Mutating a nanobody against a cupin domain-containing protein

The target, a cupin domain-containing protein from Pseudomonadota: MAIPHTHPGQPVDIAAAVAAGALSATALFKSRDLEVIRLLIPAGKGLPPHRVPGEITVQCVSGQIEIGLDGESAQLAPGQLLYLTGDAMHSVLAITDACALVTIALQAPSTVL

The starting nanobody: QVQLVESGGGSVQAGGSLRLSCVASGDVSRLRVVGWFRQAPGKEREGVAALLIIFPLTYYADSVKGRFTVSLDNAKNTVYLQMNSLKPEDTALYYCAADDFPSEDPLDQNNYDYWGQGTQVTVSA

In silico complex, binder last:
């Protein structure tokens, strides 16, 4: 079932149970400048190498996650977050059933003045 | 706004193959999901396949797994549905749909705001 998006000033629950065998990616909200997506990732599943034009953060909410970064990796535990510049190639692997919060900056870089 | 135009439908014998195309134009930079839906005569429209663009991830209805493949050509803003081993029950009007928001059920038509006009696929026994 689709989950309703949140609205300005309205809290939304982030944590949710990981369904067996299926990775889920659900938008919590999308505004002019921000998109926030919840990932529910079964152990051993993940996202293949990819890139996003805007800057992103990946925050681990529960479980253990490994982020692949150009020949290296970083592990995230609950309470940890990392940030990536635009177009940085990365991958995601859940070591255990995991919940992650991805925030995407949607605006193009501003003109210098 | 986003416009979607399907093509590639036609008639084919059972066991044959077709490739459908969906060309997206307009404000496509915010799109996150493209889905393929179909409606056979007298039946409700159902989800067939979907692609979550930025990750990327693919999803398939059980009835088409192993036979259909969804893919993306970013340079052409085009999503393809490769349909192999076609069966008479695959006969339907096929729609491309798109949305700005990934959801937990990308095969649910109610999660899609943008729709194409459809392309007919007919599979003879």
């Amino acid at each position: 079932m689709a989950i309703p998006h949140t609205h300005p000033g309205q809290p939304v629950d982030i944590a949710a149970a990981v369904a067996a065998g299926a990775l889920s990616a659900t938008a919590l909200f999308k505004s002019r400048d921000l998109e926030v997506i919840r990932l529910l990732i079964p152990a051993g599943k993940g996202l293949p190498p990819h890139r996003v034009p805007g800057e992103i953060t990946v925050q681990c909410v529960s479980g253990q996650i490994e982020i692949g970064l150009d020949g290296e990796s970083a592990q995230l535990a609950p309470g940890q977050l990392l940030y990536l510049t635009g177009d940085a190639m990365h991958s995601v692997l859940a070591i255990t059933d995991a919940c992650a919060l991805v925030t995407i900056a949607l605006q193009a870089p501003s003109t210098v003045l | 706004q986003v416009q979607l135009v399907e093509s590639g439908g036609g008639s084919v014998q059972a066991g044959g193959s077709l490739r459908l195309s969906c060309v997206a134009s307009g404000d496509v930079s915010r799109l996150r999901v493209v889905g393929w839906f179909r409606q056979a005569p007298g039946k409700e429209r159902e989800g067939v396949a979907a692609l979550l663009i930025i990750f990327p991830l693919t999803y398939y209805a059980d009835s088409v797994k192993g036979r259909f493949t969804v893919s993306l050509d970013n340079a052409k803003n085009t999503v393809y549905l490769q349909m192999n081993s076609l069966k008479p029950e695959d006969t339907a009007l096929y729609y491309c749909a798109a949305d700005d928001f990934p959801s937990e059920d990308p095969l649910d038509q109610n999660n899609y705001d943008y729709w194409g006009q459809g392309t007919q696929v007919t599979v003879s026994a």

The site spans the target's strand from Ser24 to Ala27, the nearby strand residues Lys30, Glu35, Ile37, Leu39 and Leu47, and surrounding loops. All three of the nanobody's binding loops, CDR1 to CDR3, reach it. Every structure and affinity described here is a computer prediction, not a measurement.

Each variant is built on and compared with the template, the best design so far. Mutations always refer to the nanobody, and residues are numbered sequentially along each chain rather than by an antibody scheme.

The first variant combines p.Arg32Glu and p.Leu52Arg. In CDR1, Arg32 forms a salt bridge with target Glu35 but lies near the like charge of target Lys30, while Leu52 in CDR2 grazes target Ala25. Predicted affinity is lower, so the template stays. Glu32 pairs with Lys30 but now faces Glu35, trading one repulsion for another. Arg52 hydrogen-bonds to the Ala25 backbone, but nanobody Phe55 and Tyr59 each lose a hydrogen bond, which may outweigh that gain.

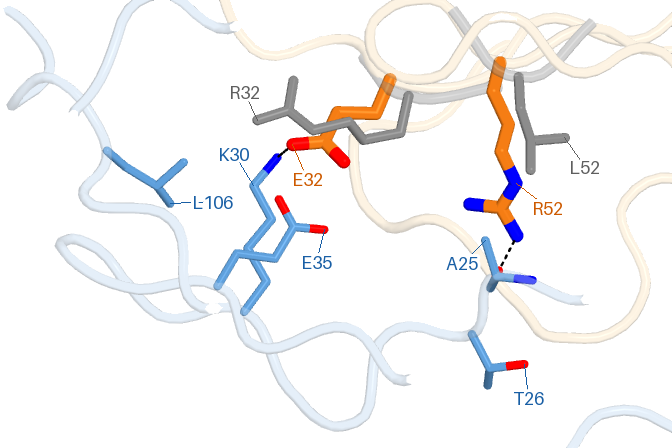
Mutations p.Arg32Glu and p.Leu52Arg near target Ala25, Lys30 and Glu35, with old side chains gray, new ones orange and target residues blue. Each close-up shows one of several predicted models, with close polar atoms joined by dashes; only those that persist from model to model count as bonds in the text.

Next, p.Arg32Pro replaces the same arginine, and p.Tyr59Phe alters a CDR2 residue that hydrogen-bonds to the backbone of target Leu23. Predicted affinity is much lower, and no reliable complex emerges. Proline cannot form the salt bridge and phenylalanine lacks tyrosine's hydroxyl, so either could be responsible.

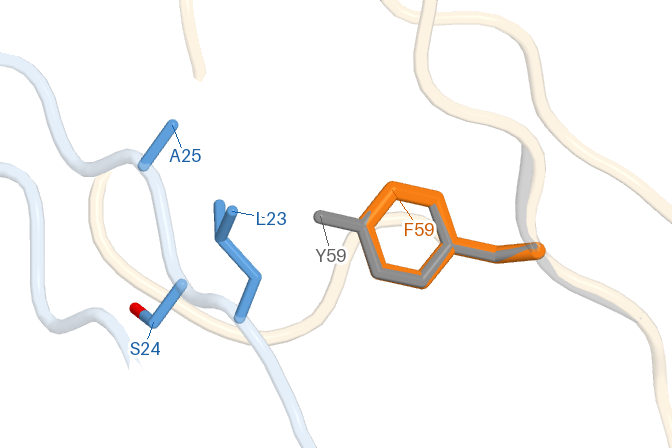
Mutation p.Tyr59Phe, overlaid on the template's pose, near target Leu23, Ser24 and Ala25.

The pair p.Arg30Phe and p.Leu52Val changes a CDR1 arginine that hydrogen-bonds with target Lys30 and Ser31, and the leucine beside target Ala25. The variant has far lower predicted affinity and an uncertain placement. An aromatic ring may suit this polar loop poorly, though the valine's effect cannot be separated.

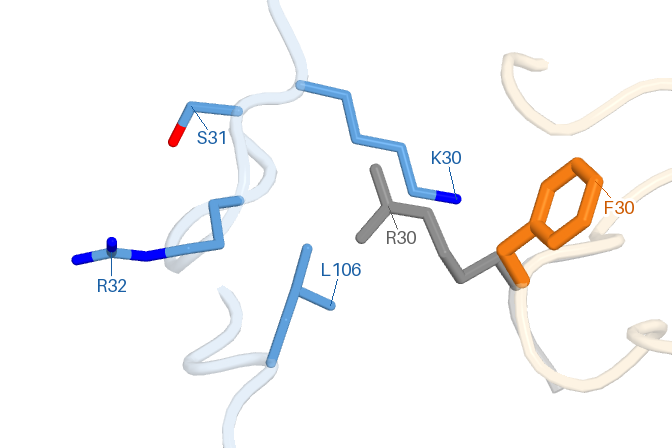
Mutation p.Arg30Phe, overlaid on the template's pose, near target Lys30, Ser31 and Arg32.

With p.Tyr59Leu comes p.Glu104Thr. Tyr59 bonds to target Leu23, and Glu104 in CDR3 lies against target Ile3 and Thr26 and forms a salt bridge with target Arg38. Again predicted affinity is much lower, with no dependable binding geometry. Giving up a hydrogen bond and a charge pair together is a plausible cause.

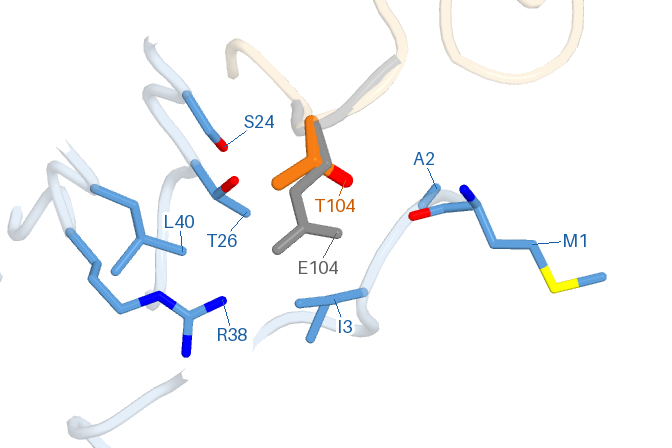
Mutation p.Glu104Thr, overlaid on the template's pose, near target Ile3, Thr26 and Arg38.

Another variant joins p.Pro56Gly to p.Phe101Ser. Pro56 in CDR2 brushes target Pro48 and His50, and Phe101 in CDR3 rests against target His5, Ala27 and Lys30. Predicted affinity is higher, and this variant becomes the template. Both new residues make only light contact, but CDR1 now engages the target's C-terminal tail: nanobody Val28 forms a backbone hydrogen bond with Ser110 and nestles against Thr111 and Val112. The smaller residues may let the nanobody settle differently, although neither can be credited alone.

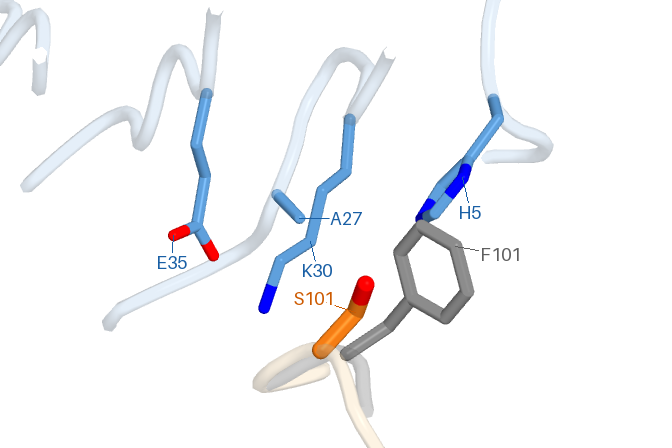
Mutation p.Phe101Ser near target His5, Ala27, Lys30 and Glu35.

On this template, p.Ser101Thr is paired with p.Ser103Glu. Ser101 lightly touches target His5, Ala27, Lys30 and Glu35, and Ser103 makes a backbone hydrogen bond with target Ala25. Predicted affinity is essentially unchanged, and the template is kept. Thr101 fits more closely and Glu103 hydrogen-bonds to His5, but the Ala25 bond disappears and nanobody Arg30 leaves target Leu106, Gln107 and Pro109. Gains and losses appear to cancel.

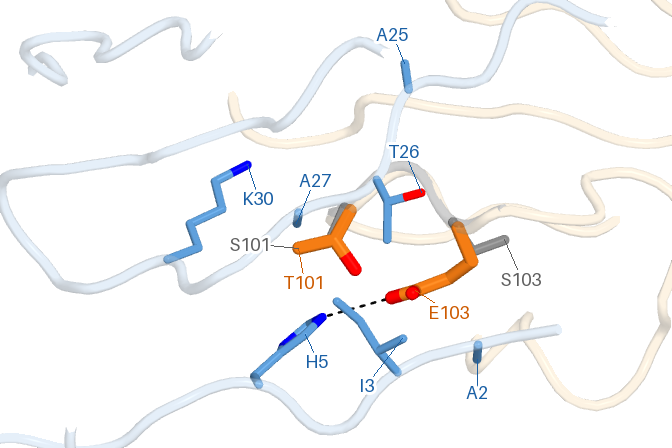
Mutations p.Ser101Thr and p.Ser103Glu near target Ala2, His5, Ala25 and Ala27.

The mutations p.Ser29Ile and p.Asn111Val replace a CDR1 serine that hydrogen-bonds to the backbone of target Ser110 and a CDR3 asparagine that skims target Ala2. The result is lower predicted affinity. Neither new residue keeps a stable contact, and nanobody Val28 loses the tail. Isoleucine has no hydroxyl, which may help explain the release.

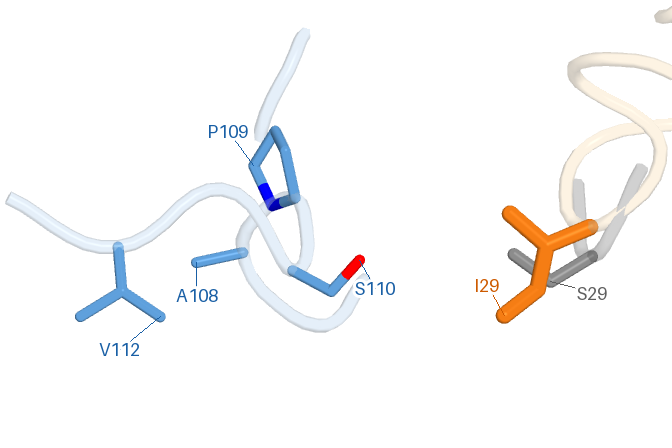
Mutation p.Ser29Ile near target Pro109, Ser110 and Val112.

In the variant carrying p.Gly26Arg and p.Tyr59Leu, both original residues are marginal contacts in the current template: Gly26 of CDR1 with target Ser110 and Thr111, and Tyr59 with target Leu23. Predicted affinity is lower. Neither replacement engages the target consistently, and Val28 again lets go of the tail. Glycine may permit a CDR1 shape that arginine disfavors.

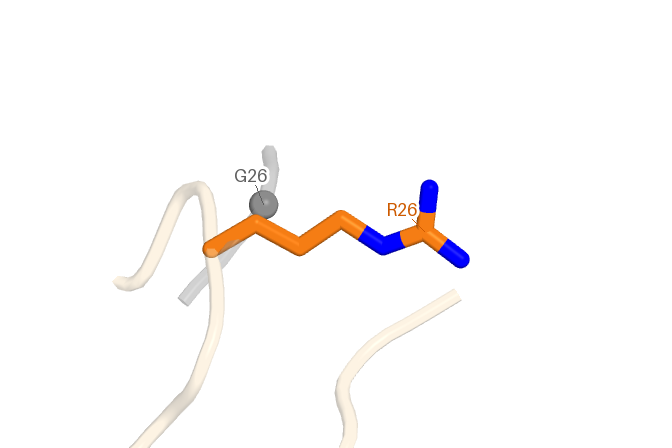
Mutation p.Gly26Arg, with no target residue close enough to be drawn.

The single mutation p.Phe55Gly removes a CDR2 ring that sits among target Ala25, Ile37, Leu39, Leu47 and His50. Without it, predicted affinity is much lower. Gly55 only skims target Pro48 and His50, leaving the largely hydrophobic pocket unfilled. Because nothing else is mutated, this is good evidence that the modelled interface depends on the ring.

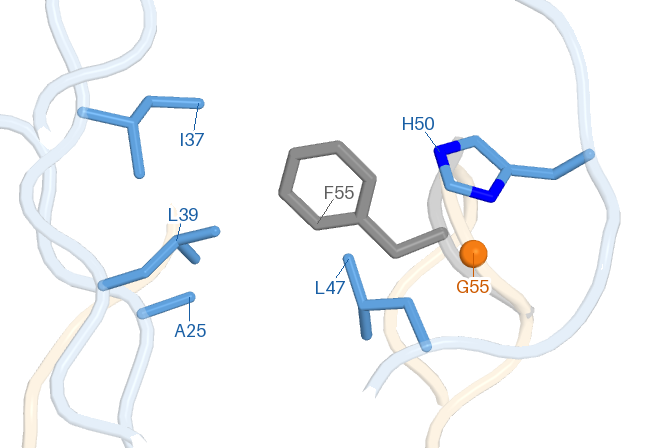
Mutation p.Phe55Gly near target Ala25, Ile37, Leu39, Leu47 and His50.

Next come p.Arg30Glu and p.Pro102Trp. Arg30 now touches target Lys30, Leu106 and Pro109 and hydrogen-bonds to the backbones of target Arg32 and Gln107. Pro102 in CDR3 lies against target Ala25, Ala27 and Ile37, with a backbone bond to Ala27. Predicted affinity is far lower. Glu30 gains a salt bridge with Lys30 and Trp102 reaches target Glu35 and Ile104, but the nanobody shifts and Val28 loses the tail. The bulky indole or the loss of arginine's reach could account for this.

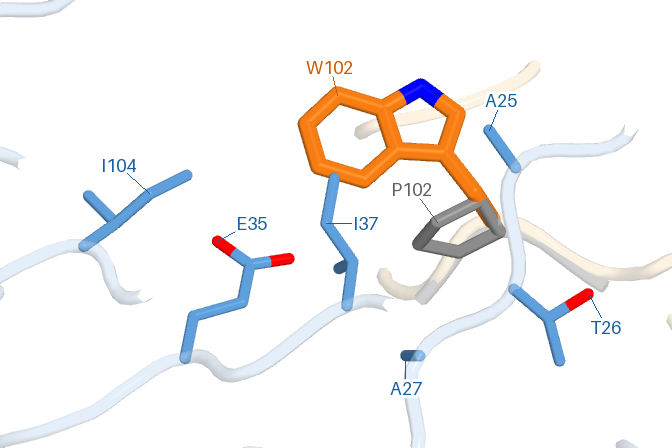
Mutation p.Pro102Trp near target Ala27, Glu35, Ile37 and Ile104.

On its own, p.Pro102Leu replaces the same proline beside target Ala25, Ala27 and Ile37. This variant has higher predicted affinity and becomes the template. Leu102 keeps the backbone bond to Ala27 and contacts Ala25, Ile37 and now target Thr26, while nanobody Ser101 gains a hydrogen bond to target His5. A flexible aliphatic side chain probably fits this surface better than proline's compact ring.

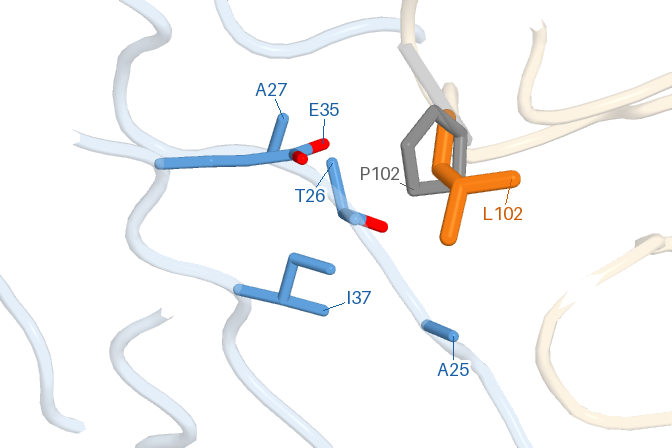
Mutation p.Pro102Leu near target Ala25, Thr26, Ala27 and Ile37.

The mutation p.Leu102Gly removes that side chain from target Ala25, Thr26 and Ile37. Predicted affinity is much lower, and the complex cannot be modelled with confidence. Glycine could in principle still bond to Ala27, so the likely causes are lost hydrophobic contact and a floppier loop.

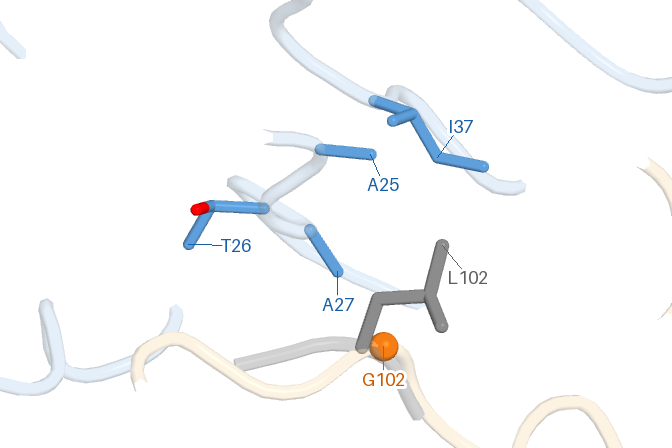
Mutation p.Leu102Gly, overlaid on the template's pose, near target Ala25, Ala27 and Ile37.

In CDR2, p.Gly56Asn changes a residue that only just reaches target Pro48. Predicted affinity is about the same, so glycine stays. Asn56 leans against Pro48 but adds no hydrogen bond to the target, suggesting a peripheral position with some room to spare.

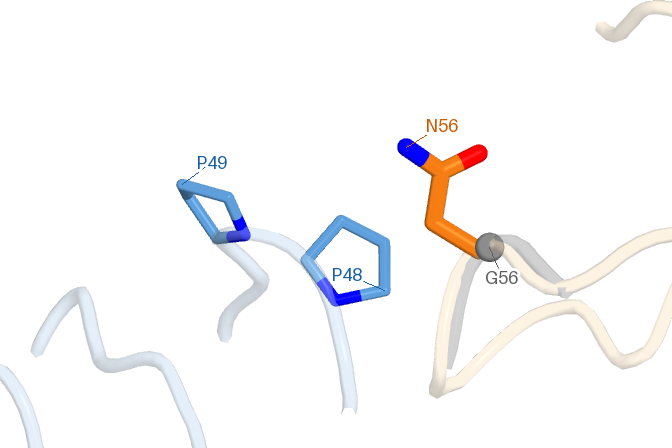
Mutation p.Gly56Asn near target Pro48 and Pro49.

The pair p.Ile54Arg and p.Glu104Asp alters two residues with light contacts: Ile54 of CDR2 with target Ile37, His50, Arg51 and Ile104, and Glu104 with target Met1, Ile3, Thr26 and Arg38. Predicted affinity comes out lower. Arg54 reaches target Val52 and Pro53, and Asp104 hydrogen-bonds to Thr26 and forms a salt bridge with Arg38. These local gains do not explain the result, but Val28's loss of the tail may.

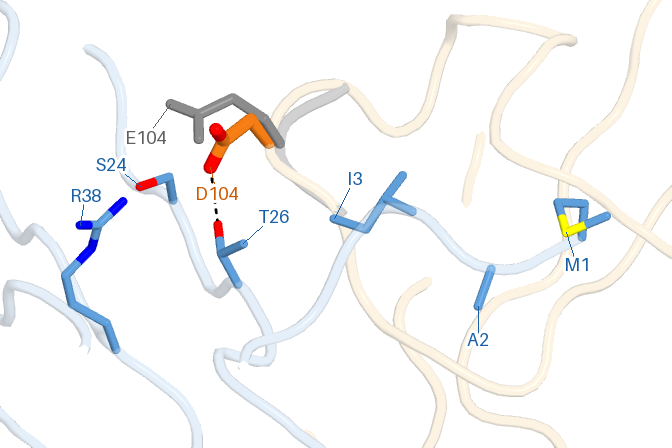
Mutation p.Glu104Asp near target Ile3, Thr26 and Arg38.

With p.Ser29Thr and p.Tyr59Trp, the residues replaced hydrogen-bond to the backbones of target Ser110 and Leu23, respectively. Much lower predicted affinity follows. The nanobody moves, Thr29 and Val28 lose the tail, and Trp59 merely brushes Leu23. Threonine retains a hydroxyl, so position 29 may also need serine's small size, though the tryptophan could be driving the shift.

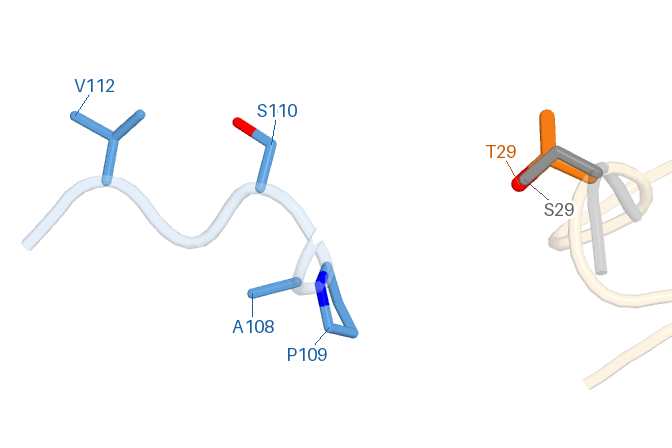
Mutation p.Ser29Thr near target Pro109, Ser110 and Val112.

Combining p.Ser29Asp with p.Leu102Tyr changes the partner of target Ser110 and the leucine against target Ala25, Thr26 and Ile37. Predicted affinity is lower. Tyr102 preserves most of leucine's contacts, apart from Thr26, while Asp29 and Val28 detach from the tail. Aspartate cannot donate a side-chain hydrogen bond as serine does, which may contribute.

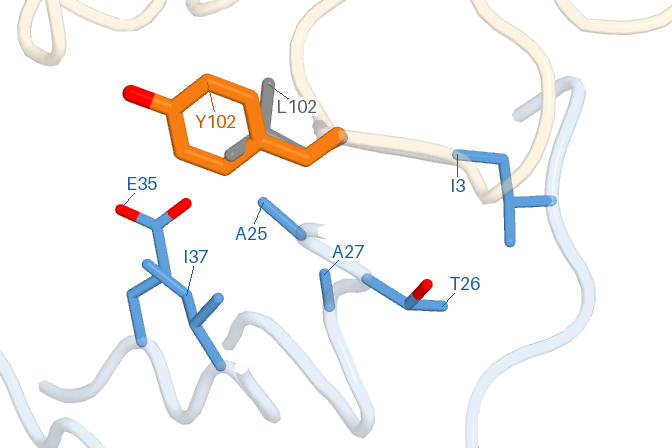
Mutation p.Leu102Tyr near target Ala25, Thr26, Ala27 and Ile37.

The same serine at target Ser110 undergoes p.Ser29Leu, alongside p.Leu52Phe at the edge of target Ala25. Here predicted affinity is far lower. Phe52 makes firmer contact with Ala25, but Leu29 finds no lasting partner and Val28 comes away. Every replacement of Ser29 accompanies this release, which suggests a preference for serine, although each comes with a second mutation.

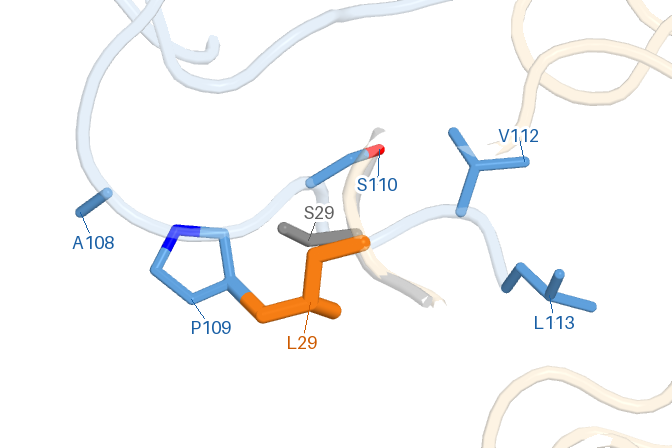
Mutation p.Ser29Leu near target Pro109, Ser110 and Val112.

Another variant couples p.Gly26Gln, at a light contact with target Ser110 and Thr111, to p.Leu102Gly, at the contact with target Ala25, Thr26 and Ile37. Predicted affinity is much lower, and no trustworthy arrangement is found. Since p.Leu102Gly does this alone, the variant says little about glutamine at position 26.

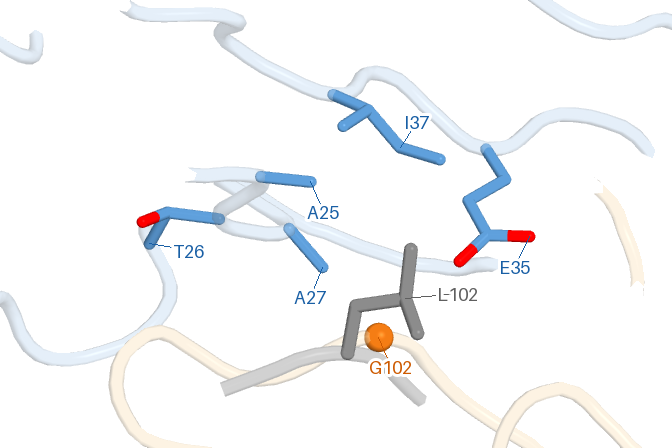
Mutation p.Leu102Gly near target Ala25, Thr26, Ala27 and Ile37.

The mutations p.Leu52Gly and p.Leu102Arg replace two leucines at target Ala25, the first grazing it and the second also covering target Thr26 and Ile37. The variant's predicted affinity is far lower. Gly52 has no persistent contact, and Arg102 bonds to the backbones of Ala25 and target Ala27 but loses leucine's packing. Nanobody Tyr59 and Ser101 also lose their hydrogen bonds. A charged group is probably a poor substitute on this nonpolar patch, though the glycine may share the blame.

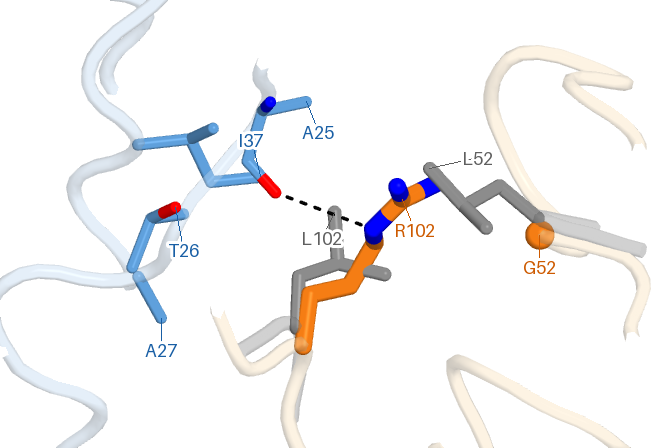
Mutations p.Leu102Arg and p.Leu52Gly near target Ala25, Ala27 and Ile37.

The best design carries p.Pro56Gly, p.Phe101Ser and p.Pro102Leu. Its interface is modelled with confidence, and its predicted affinity is much higher than that of the starting nanobody.

Its sequence: QVQLVESGGGSVQAGGSLRLSCVASGDVSRLRVVGWFRQAPGKEREGVAALLIIFGLTYYADSVKGRFTVSLDNAKNTVYLQMNSLKPEDTALYYCAADDSLSEDPLDQNNYDYWGQGTQVTVSA

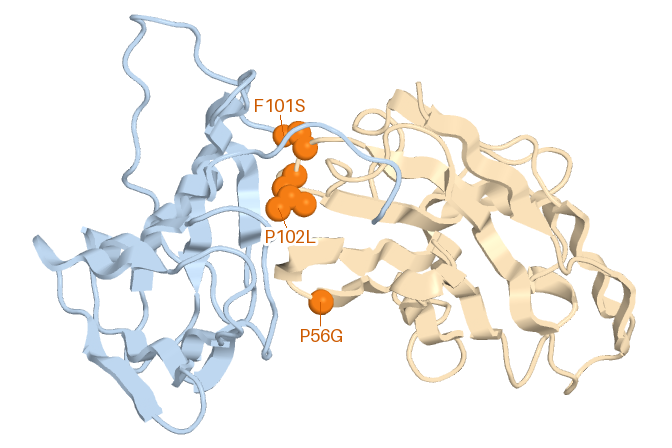
The final complex, with the target pale blue, the nanobody pale orange and the side chains that differ from the start as orange spheres.

Against this target, the predictions favor two hydrophobic anchors: Phe55 in the pocket lined by target Ile37, Leu39 and Leu47, and a medium aliphatic residue, Leu102, over target Ala25, Thr26 and Ile37, with a backbone bond to Ala27. They also favor holding the target's tail through nanobody Val28 and a small, hydrogen-bonding Ser29, an arrangement that appears once positions 56 and 101 are made small.

On evidence from paired mutations only, the predictions support keeping nanobody Arg30 for its backbone hydrogen bonds, Arg32 opposite target Glu35, and Tyr59 at target Leu23. Asparagine is tolerated at position 56, as are Thr101 and Glu103 together. The changes to avoid are glycine at either anchor and, less certainly, bulky or charged residues at positions 29 and 102. A new salt bridge offers little predicted benefit if the tail is released along the way.